Biochemist: The target is the SCP2 sterol-binding domain-containing protein from Aquidulcibacter sp.: MAYRRNTIASVPFASLEWGKALMERLNLNTAYARLAATWQGAVLFQDTETCRFLWLDIYEGKCRDVAAWTSTGDPATRDAPFVFRARTAVWRRLCEGTLHPTTALATRQLKVTGNMLQVMRYAQATVAMVKSAQEVSTSWT

The starting nanobody, numbered sequentially along its chain, is: QVQLVETGGGLVQPGGSLRLSCTASGFPYPFDFFTWYRQAPGKQRELVAVINVLIGKANYTDSVRGRFTISRDNTKNMVYLQMNSLKPEDTAVYYCNVFPNESWGQGTQVTVSS

Backbone model:
């Protein structure tokens, strides 16, 4: 990919295509695999402004499946013990590397529903996942 | 300056109780997640309990669930860990913190001896 083909087409944040790109990069991320080796449980991401939901089946350092949808209703249509919610600008700053995930949690920019002890125990796995997300060519329209 | 001061540790017999106290000050943010960690000799520091003071929800590691209670006094800027039914495996230096702060206080030693 030496010219135009080296420009990976952007995909909308939290779309199915975005989630599949994240899954691919996450499954190649050896730091994430080590840091999340004992994690069991799906994770749901919500953009509260676009009403997009991205569901990741996370199991022992691997992402096994993804789903994505748009809804104005209850986000609990899939079993996910953890739900992370934020406005589009916060997701963008996380993906662009201008906002650290633990700062976002501490300042309530990124809100979590679920066992906070597990979220904090796996804070470095979350950082590694965000680094994989930063590798996805993302559209914010 | 960030300050974390833990008190209330001591020597106790198995089955006994202790109440740890934590003063956390000097943070540049409102802090919503107060934590207790412990570190036994030769082991890594581990998260034991967390309280989200905005919604009043606490979570515990399985080894202490039902025996330990994390709480905050809204009027005193203090966080507590009530530790009941203590076991020898609870022996450790206990540290409080405020997520996501990475500096630590001196901790308070809890020793549960048979």
């Amino acid at each position: 990919m030496a010219y135009r083909r080296n420009t990976i087409a952007s995909v909308p944040f939290a779309s199915l295509e975005w989630g599949k790109a994240l899954m691919e990069r996450l499954n190649l991320n050896t730091a994430y695999a080590r840091l999340a080796a004992t994690w069991q449980g799906a994770v749901l991401f919500q953009d509260t402004e676009t009403c997009r939901f991205l569901w990741l089946d996370i199991y022992e350092g691997k992402c096994r499946d993804v789903a994505a949808w748009t809804s104005t209703g209850d986000p609990a249509t899939r079993d996910a013990p953890f739900v992370f919610r934020a406005r589009t600008a916060v997701w963008r700053r996380l993906c662009e590397g201008t906002l650290h995930p633990t700062t976002a949690l501490a300042t309530r920019q990124l809100k979590v529903t679920g066992n906070m002890l597990q979220v904090m125990r796996y804070a470095q796995a979350t950082v590694a996942m965000v680094k994989s997300a930063q590798e996805v060519s993302t559209s914010w329209t | 300056q960030v300050q974390l001061v833990e008190t209330g540790g001591g020597l106790v017999q198995p089955g006994g109780s202790l109440r740890l106290s934590c003063t956390a000050s000097g943070f540049p943010y409102p802090f919503d997640f107060f934590t207790w960690y412990r570190q036994a000799p030769g082991k890594q520091r581990e998260l034991v309990a967390v309280i989200n003071v905005l919604i009043g929800k606490a979570n515990y590691t399985d080894s202490v669930r039902g025996r330990f209670t994390i709480s905050r006094d809204n009027t005193k800027n203090m966080v507590y860990l009530q530790m009941n039914s203590l076991k020898p495996e609870d022996t450790a230096v206990y540290y409080c913190n405020v997520f996501p702060n990475e500096s630590w206080g001196q901790g308070t030693q809890v020793t549960v001896s048979s």

Structural biologist: All structures and effects on binding here are a prediction model's estimates, presumably reasonable but not measured.

Biochemist: Does F33Y+F99M weaken binding?

Structural biologist: Yes, it is predicted to. In the parent, the binder's Phe33 in CDR1 rests against target Met116, while Phe99 in CDR3 meets the target's helical residues Thr102, Leu105 and Met120. The variant cannot be placed reliably, so its contacts are unknown. A hydroxyl at 33 or a flexible chain at 99 may suit this largely nonpolar patch less well, but I cannot separate the two.

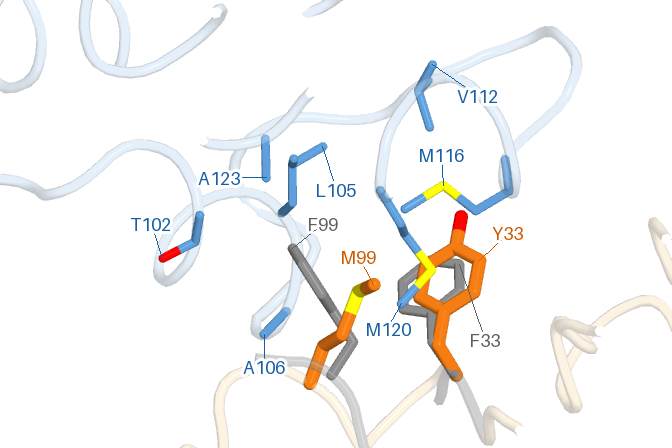
F33Y+F99M laid onto the parent's pose, with old side chains gray, new ones orange and target residues, including Leu105, Met116 and Met120, blue. The close-ups each come from a single predicted structure, whose polar contacts are dashed; only those that persist from model to model count as bonds in the text.

Biochemist: Predict the consequence of N59S+F99Y for target engagement.

Structural biologist: Probably weaker engagement. The binder's Asn59 in CDR2 touches target Asn115 and hydrogen-bonds to the backbone of Met116. Serine may be too short for that bond, and tyrosine adds a polar group to the ring at 99. With no dependable model of the new complex, either could be responsible.

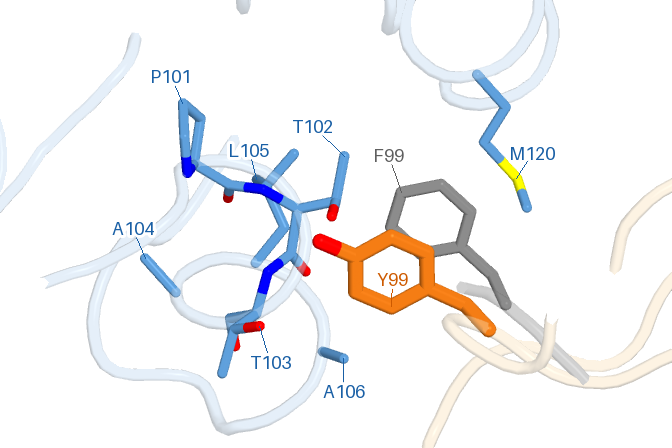
F99Y overlaid on the parent's pose, near target Thr102, Leu105 and Met120.

Biochemist: Verdict on F33H+F99Y?

Structural biologist: Detrimental, as modelled, and the binding geometry is uncertain. Both binder rings become more polar where they face the target's Met116 and Met120. Burying polar atoms without partners is costly, which could explain the loss at either position.

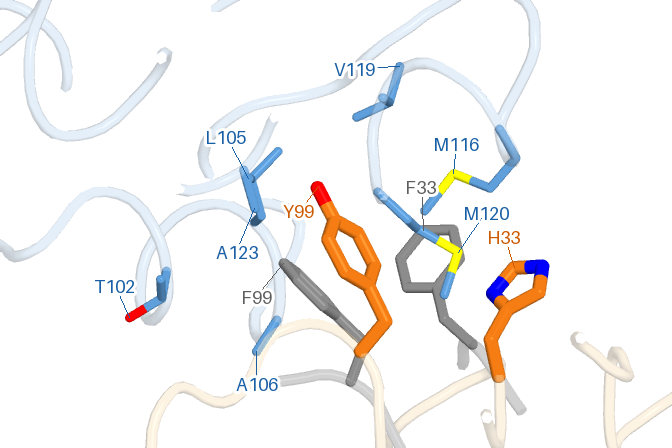
F33H+F99Y beside target Leu105, Met116 and Met120.

Biochemist: How does the N59G variant compare with the parent in affinity?

Structural biologist: Its predicted affinity falls short, and no clear pose emerges. Glycine removes the side chain that reaches target Asn115 and the Met116 backbone, and it also makes the binder's backbone more flexible. This single mutation suggests that Asn59 is useful in the starting design.

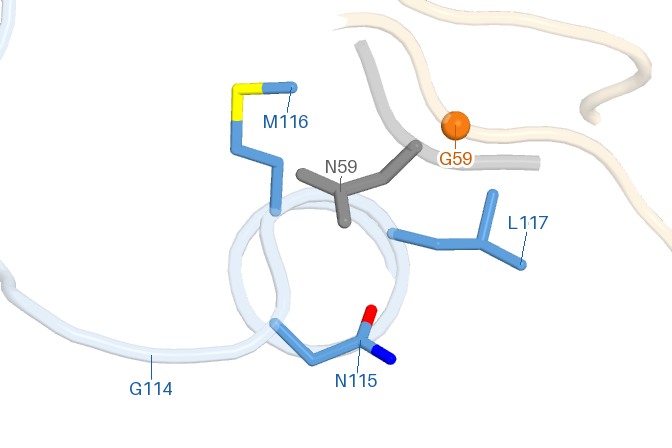
N59G with target Asn115, Met116 and Leu117.

Biochemist: What's the likely effect of F99V?

Structural biologist: A loss in binding is expected. The variant's placement is unresolved, but valine is probably too small to span target Thr102, Leu105 and Met120 as the ring does. Hydrophobicity alone seems insufficient here.

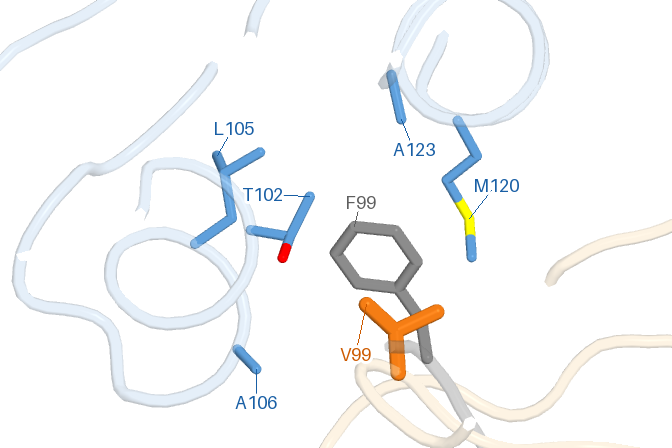
F99V laid onto the parent's pose, among target Thr102, Leu105 and Met120.

Biochemist: Does Y29G+V50I weaken binding?

Structural biologist: Yes, according to the prediction. The binder's Tyr29 in CDR1 leans on target Thr107, and Val50 in CDR2 sits against target Met116, Leu117 and Met120. Glycine gives up the ring, while isoleucine may crowd the helix. Neither is isolated, and the variant has no trustworthy pose to inspect.

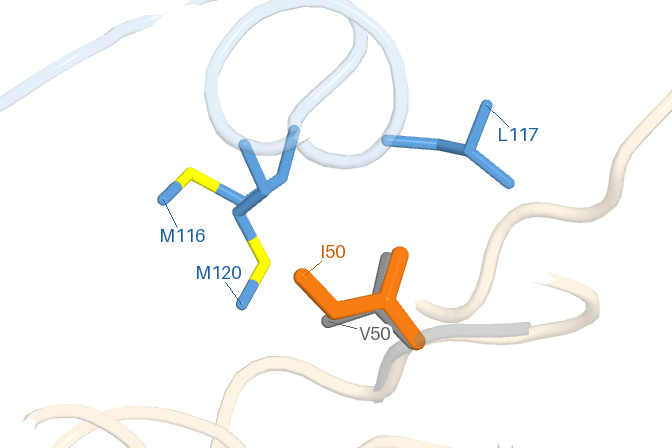
V50I overlaid on the parent's pose, facing target Met116, Leu117 and Met120.

Biochemist: Predict the consequence of N52E.

Structural biologist: Probably stronger engagement, and this variant becomes the parent. The binder's Asn52 in CDR2 has no consistent target contact. Glutamate only grazes target Met116, while binder Val50 loses its contact with that residue. These small changes do not explain the gain.

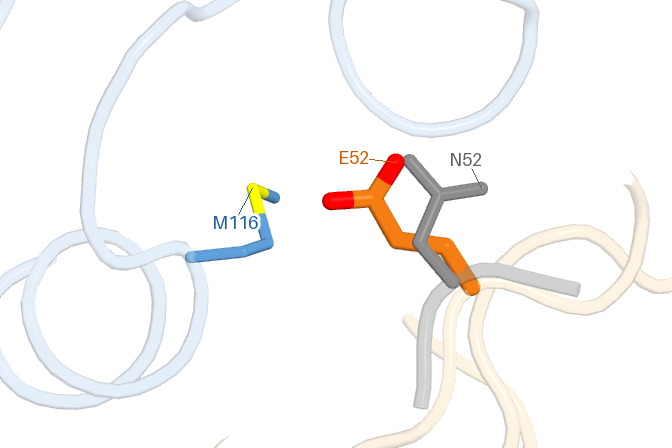
N52E next to target Met116.

Biochemist: Verdict on V50W+N59I?

Structural biologist: Strongly detrimental in the prediction. In this parent, binder Val50 contacts target Leu117 and Met120, and binder Asn59 also lies against Leu117. Tryptophan may be too bulky beside that helix, and isoleucine removes a polar amide. The variant finds no convincing arrangement, so both explanations are tentative.

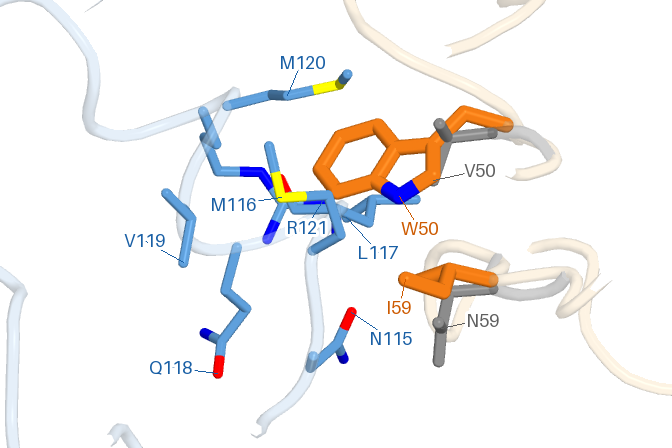
V50W+N59I laid onto the parent's pose, along target Met116, Leu117 and Met120.

Biochemist: How does D32W+F99I compare with the parent?

Structural biologist: It falls far short in computed affinity, with no reliable pose. The binder's Asp32 in CDR1 forms a salt bridge with Arg108 in a target loop, which tryptophan cannot do. Isoleucine replaces a ring that covers target Thr102, Leu105, Ala106 and Met120. Lost charge, added bulk and poorer packing could all contribute.

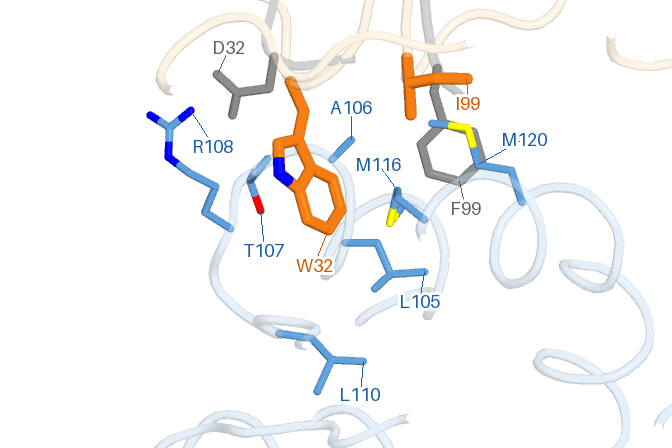
D32W+F99I overlaid on the parent's pose, near target Leu105, Arg108 and Met120.

Biochemist: What's the likely effect of P30N+F33I?

Structural biologist: A predicted gain in binding, so both mutations are carried forward. In the binder's CDR1, Pro30 has no lasting contact, whereas Asn30 reaches target Thr107. Ile33 keeps the phenylalanine's target partners, Ala106, Met116 and Met120. Binder Phe31 now settles against target Thr103, Ala106 and Thr107, although binder Pro100 lets go of Ala106. The loop may fit more closely, but neither mutation can take sole credit.

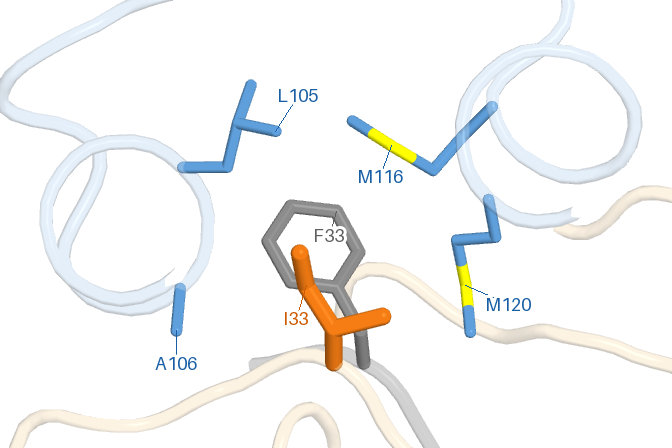
F33I among target Ala106, Met116 and Met120.

Biochemist: Does L54E weaken binding?

Structural biologist: No, it is predicted to strengthen it, and this becomes the parent. The binder's Leu54 in CDR2 lies against target Arg108. Glutamate preserves that packing and adds a salt bridge, while binder Phe31 loses touch with target Thr103. Pairing with the arginine's positive charge is the likely benefit.

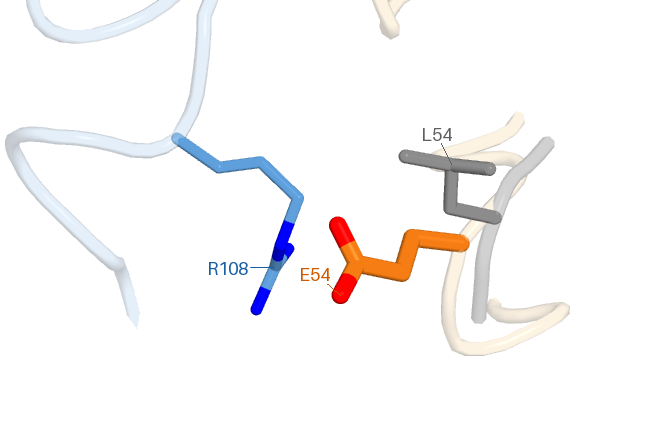
L54E beside target Arg108.

Biochemist: Predict the consequence of E52D+I55T.

Structural biologist: Probably much weaker engagement. In the current parent, binder Glu52 forms a salt bridge with target Arg108 and rests on Met116. Aspartate keeps only the bridge. Nearby in CDR2, Thr55 loses the contact that isoleucine makes with Arg108. Binder Ile33 gains a contact with that arginine, but binder Asp32 stops packing against it and loses a backbone hydrogen bond to target Ala106. Binder Phe31 also leaves target Thr107. The disturbance thus seems to spread into CDR1.

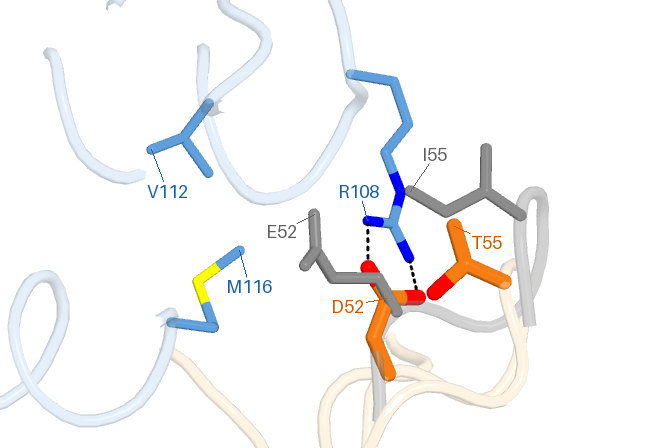
E52D+I55T with target Arg108, Val112 and Met116.

Biochemist: Verdict on F34Y?

Structural biologist: Neutral, as modelled, so the parent stays. Neither ring at this CDR1 position steadily engages the target. The binder's Glu54 salt bridge and Ile55 contact with target Arg108 both disappear without an evident penalty, which cautions against resting an explanation on any one contact.

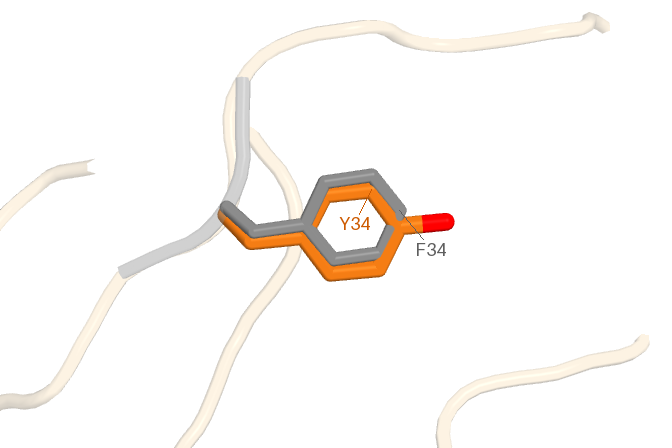
F34Y, with no target residue close enough to be drawn.

Biochemist: How does G56D compare with the parent in affinity?

Structural biologist: It matches the parent closely in the prediction and is not kept. Neither glycine nor aspartate at this CDR2 position holds a target contact. Extra negative charge apparently offers little without a partner.

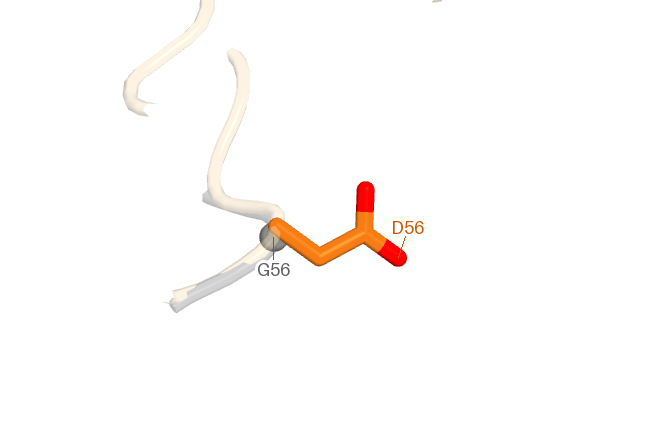
G56D, with no target residue near enough to show.

Biochemist: What's the likely effect of E52D alone?

Structural biologist: A large loss in binding is expected. The salt bridge to target Arg108 survives, but the side chain, one methylene shorter, no longer reaches Met116. Binder Asp32 again loses its backbone bond to target Ala106 and its packing against Arg108. Binder Ile33 also leaves Ala106, though binder Pro100 regains it. So this mutation is damaging even without I55T, probably because glutamate's length lets it pair with the arginine while CDR1 stays seated.

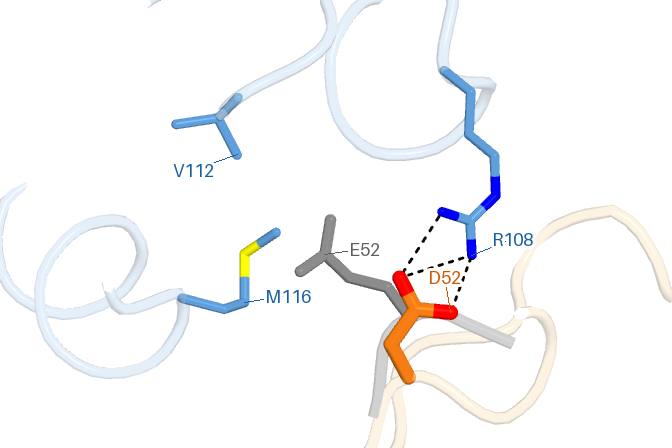
E52D with target Arg108, Val112 and Met116.

Biochemist: Which design comes out best overall?

Structural biologist: The one carrying P30N+F33I+N52E+L54E, which is predicted to bind far better than the start: QVQLVETGGGLVQPGGSLRLSCTASGFPYNFDIFTWYRQAPGKQRELVAVIEVEIGKANYTDSVRGRFTISRDNTKNMVYLQMNSLKPEDTAVYYCNVFPNESWGQGTQVTVSS

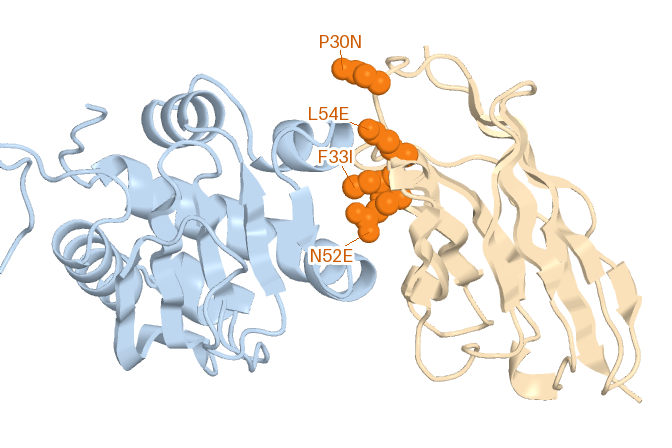
The whole final complex, with the target pale blue, the binder pale orange and the side chains that differ from the start as orange spheres.

Biochemist: What does this target want from a binder?

Structural biologist: The predictions favor nonpolar side chains over the target's helical patch of Leu105, Ala106, Met116, Leu117 and Met120. The binder covers it with Ile33, Val50 and Phe99, supported by Thr35 and framework Leu47. Position 33 need not be aromatic, whereas every variant replacing Phe99 fares worse, though only valine is assessed alone.

They also favor acidic side chains that reach target Arg108, namely binder Glu52 and Glu54, with Ile55 packed alongside. In CDR1, Phe31 lies over target Ala106 and Thr107, and Asp32 bonds backbone to backbone with Ala106. Around these, binder Lys57 hydrogen-bonds to the target's Gly114 backbone, Asn59 touches target Asn115, and Thr61 hydrogen-bonds to target Arg121.

The clearest changes to avoid are shortening binder Glu52, shrinking Phe99 and removing the Asn59 side chain. Polar rings at 33 or 99 and extra bulk at 32 or 50 also look unfavorable, but that evidence comes only from paired mutations.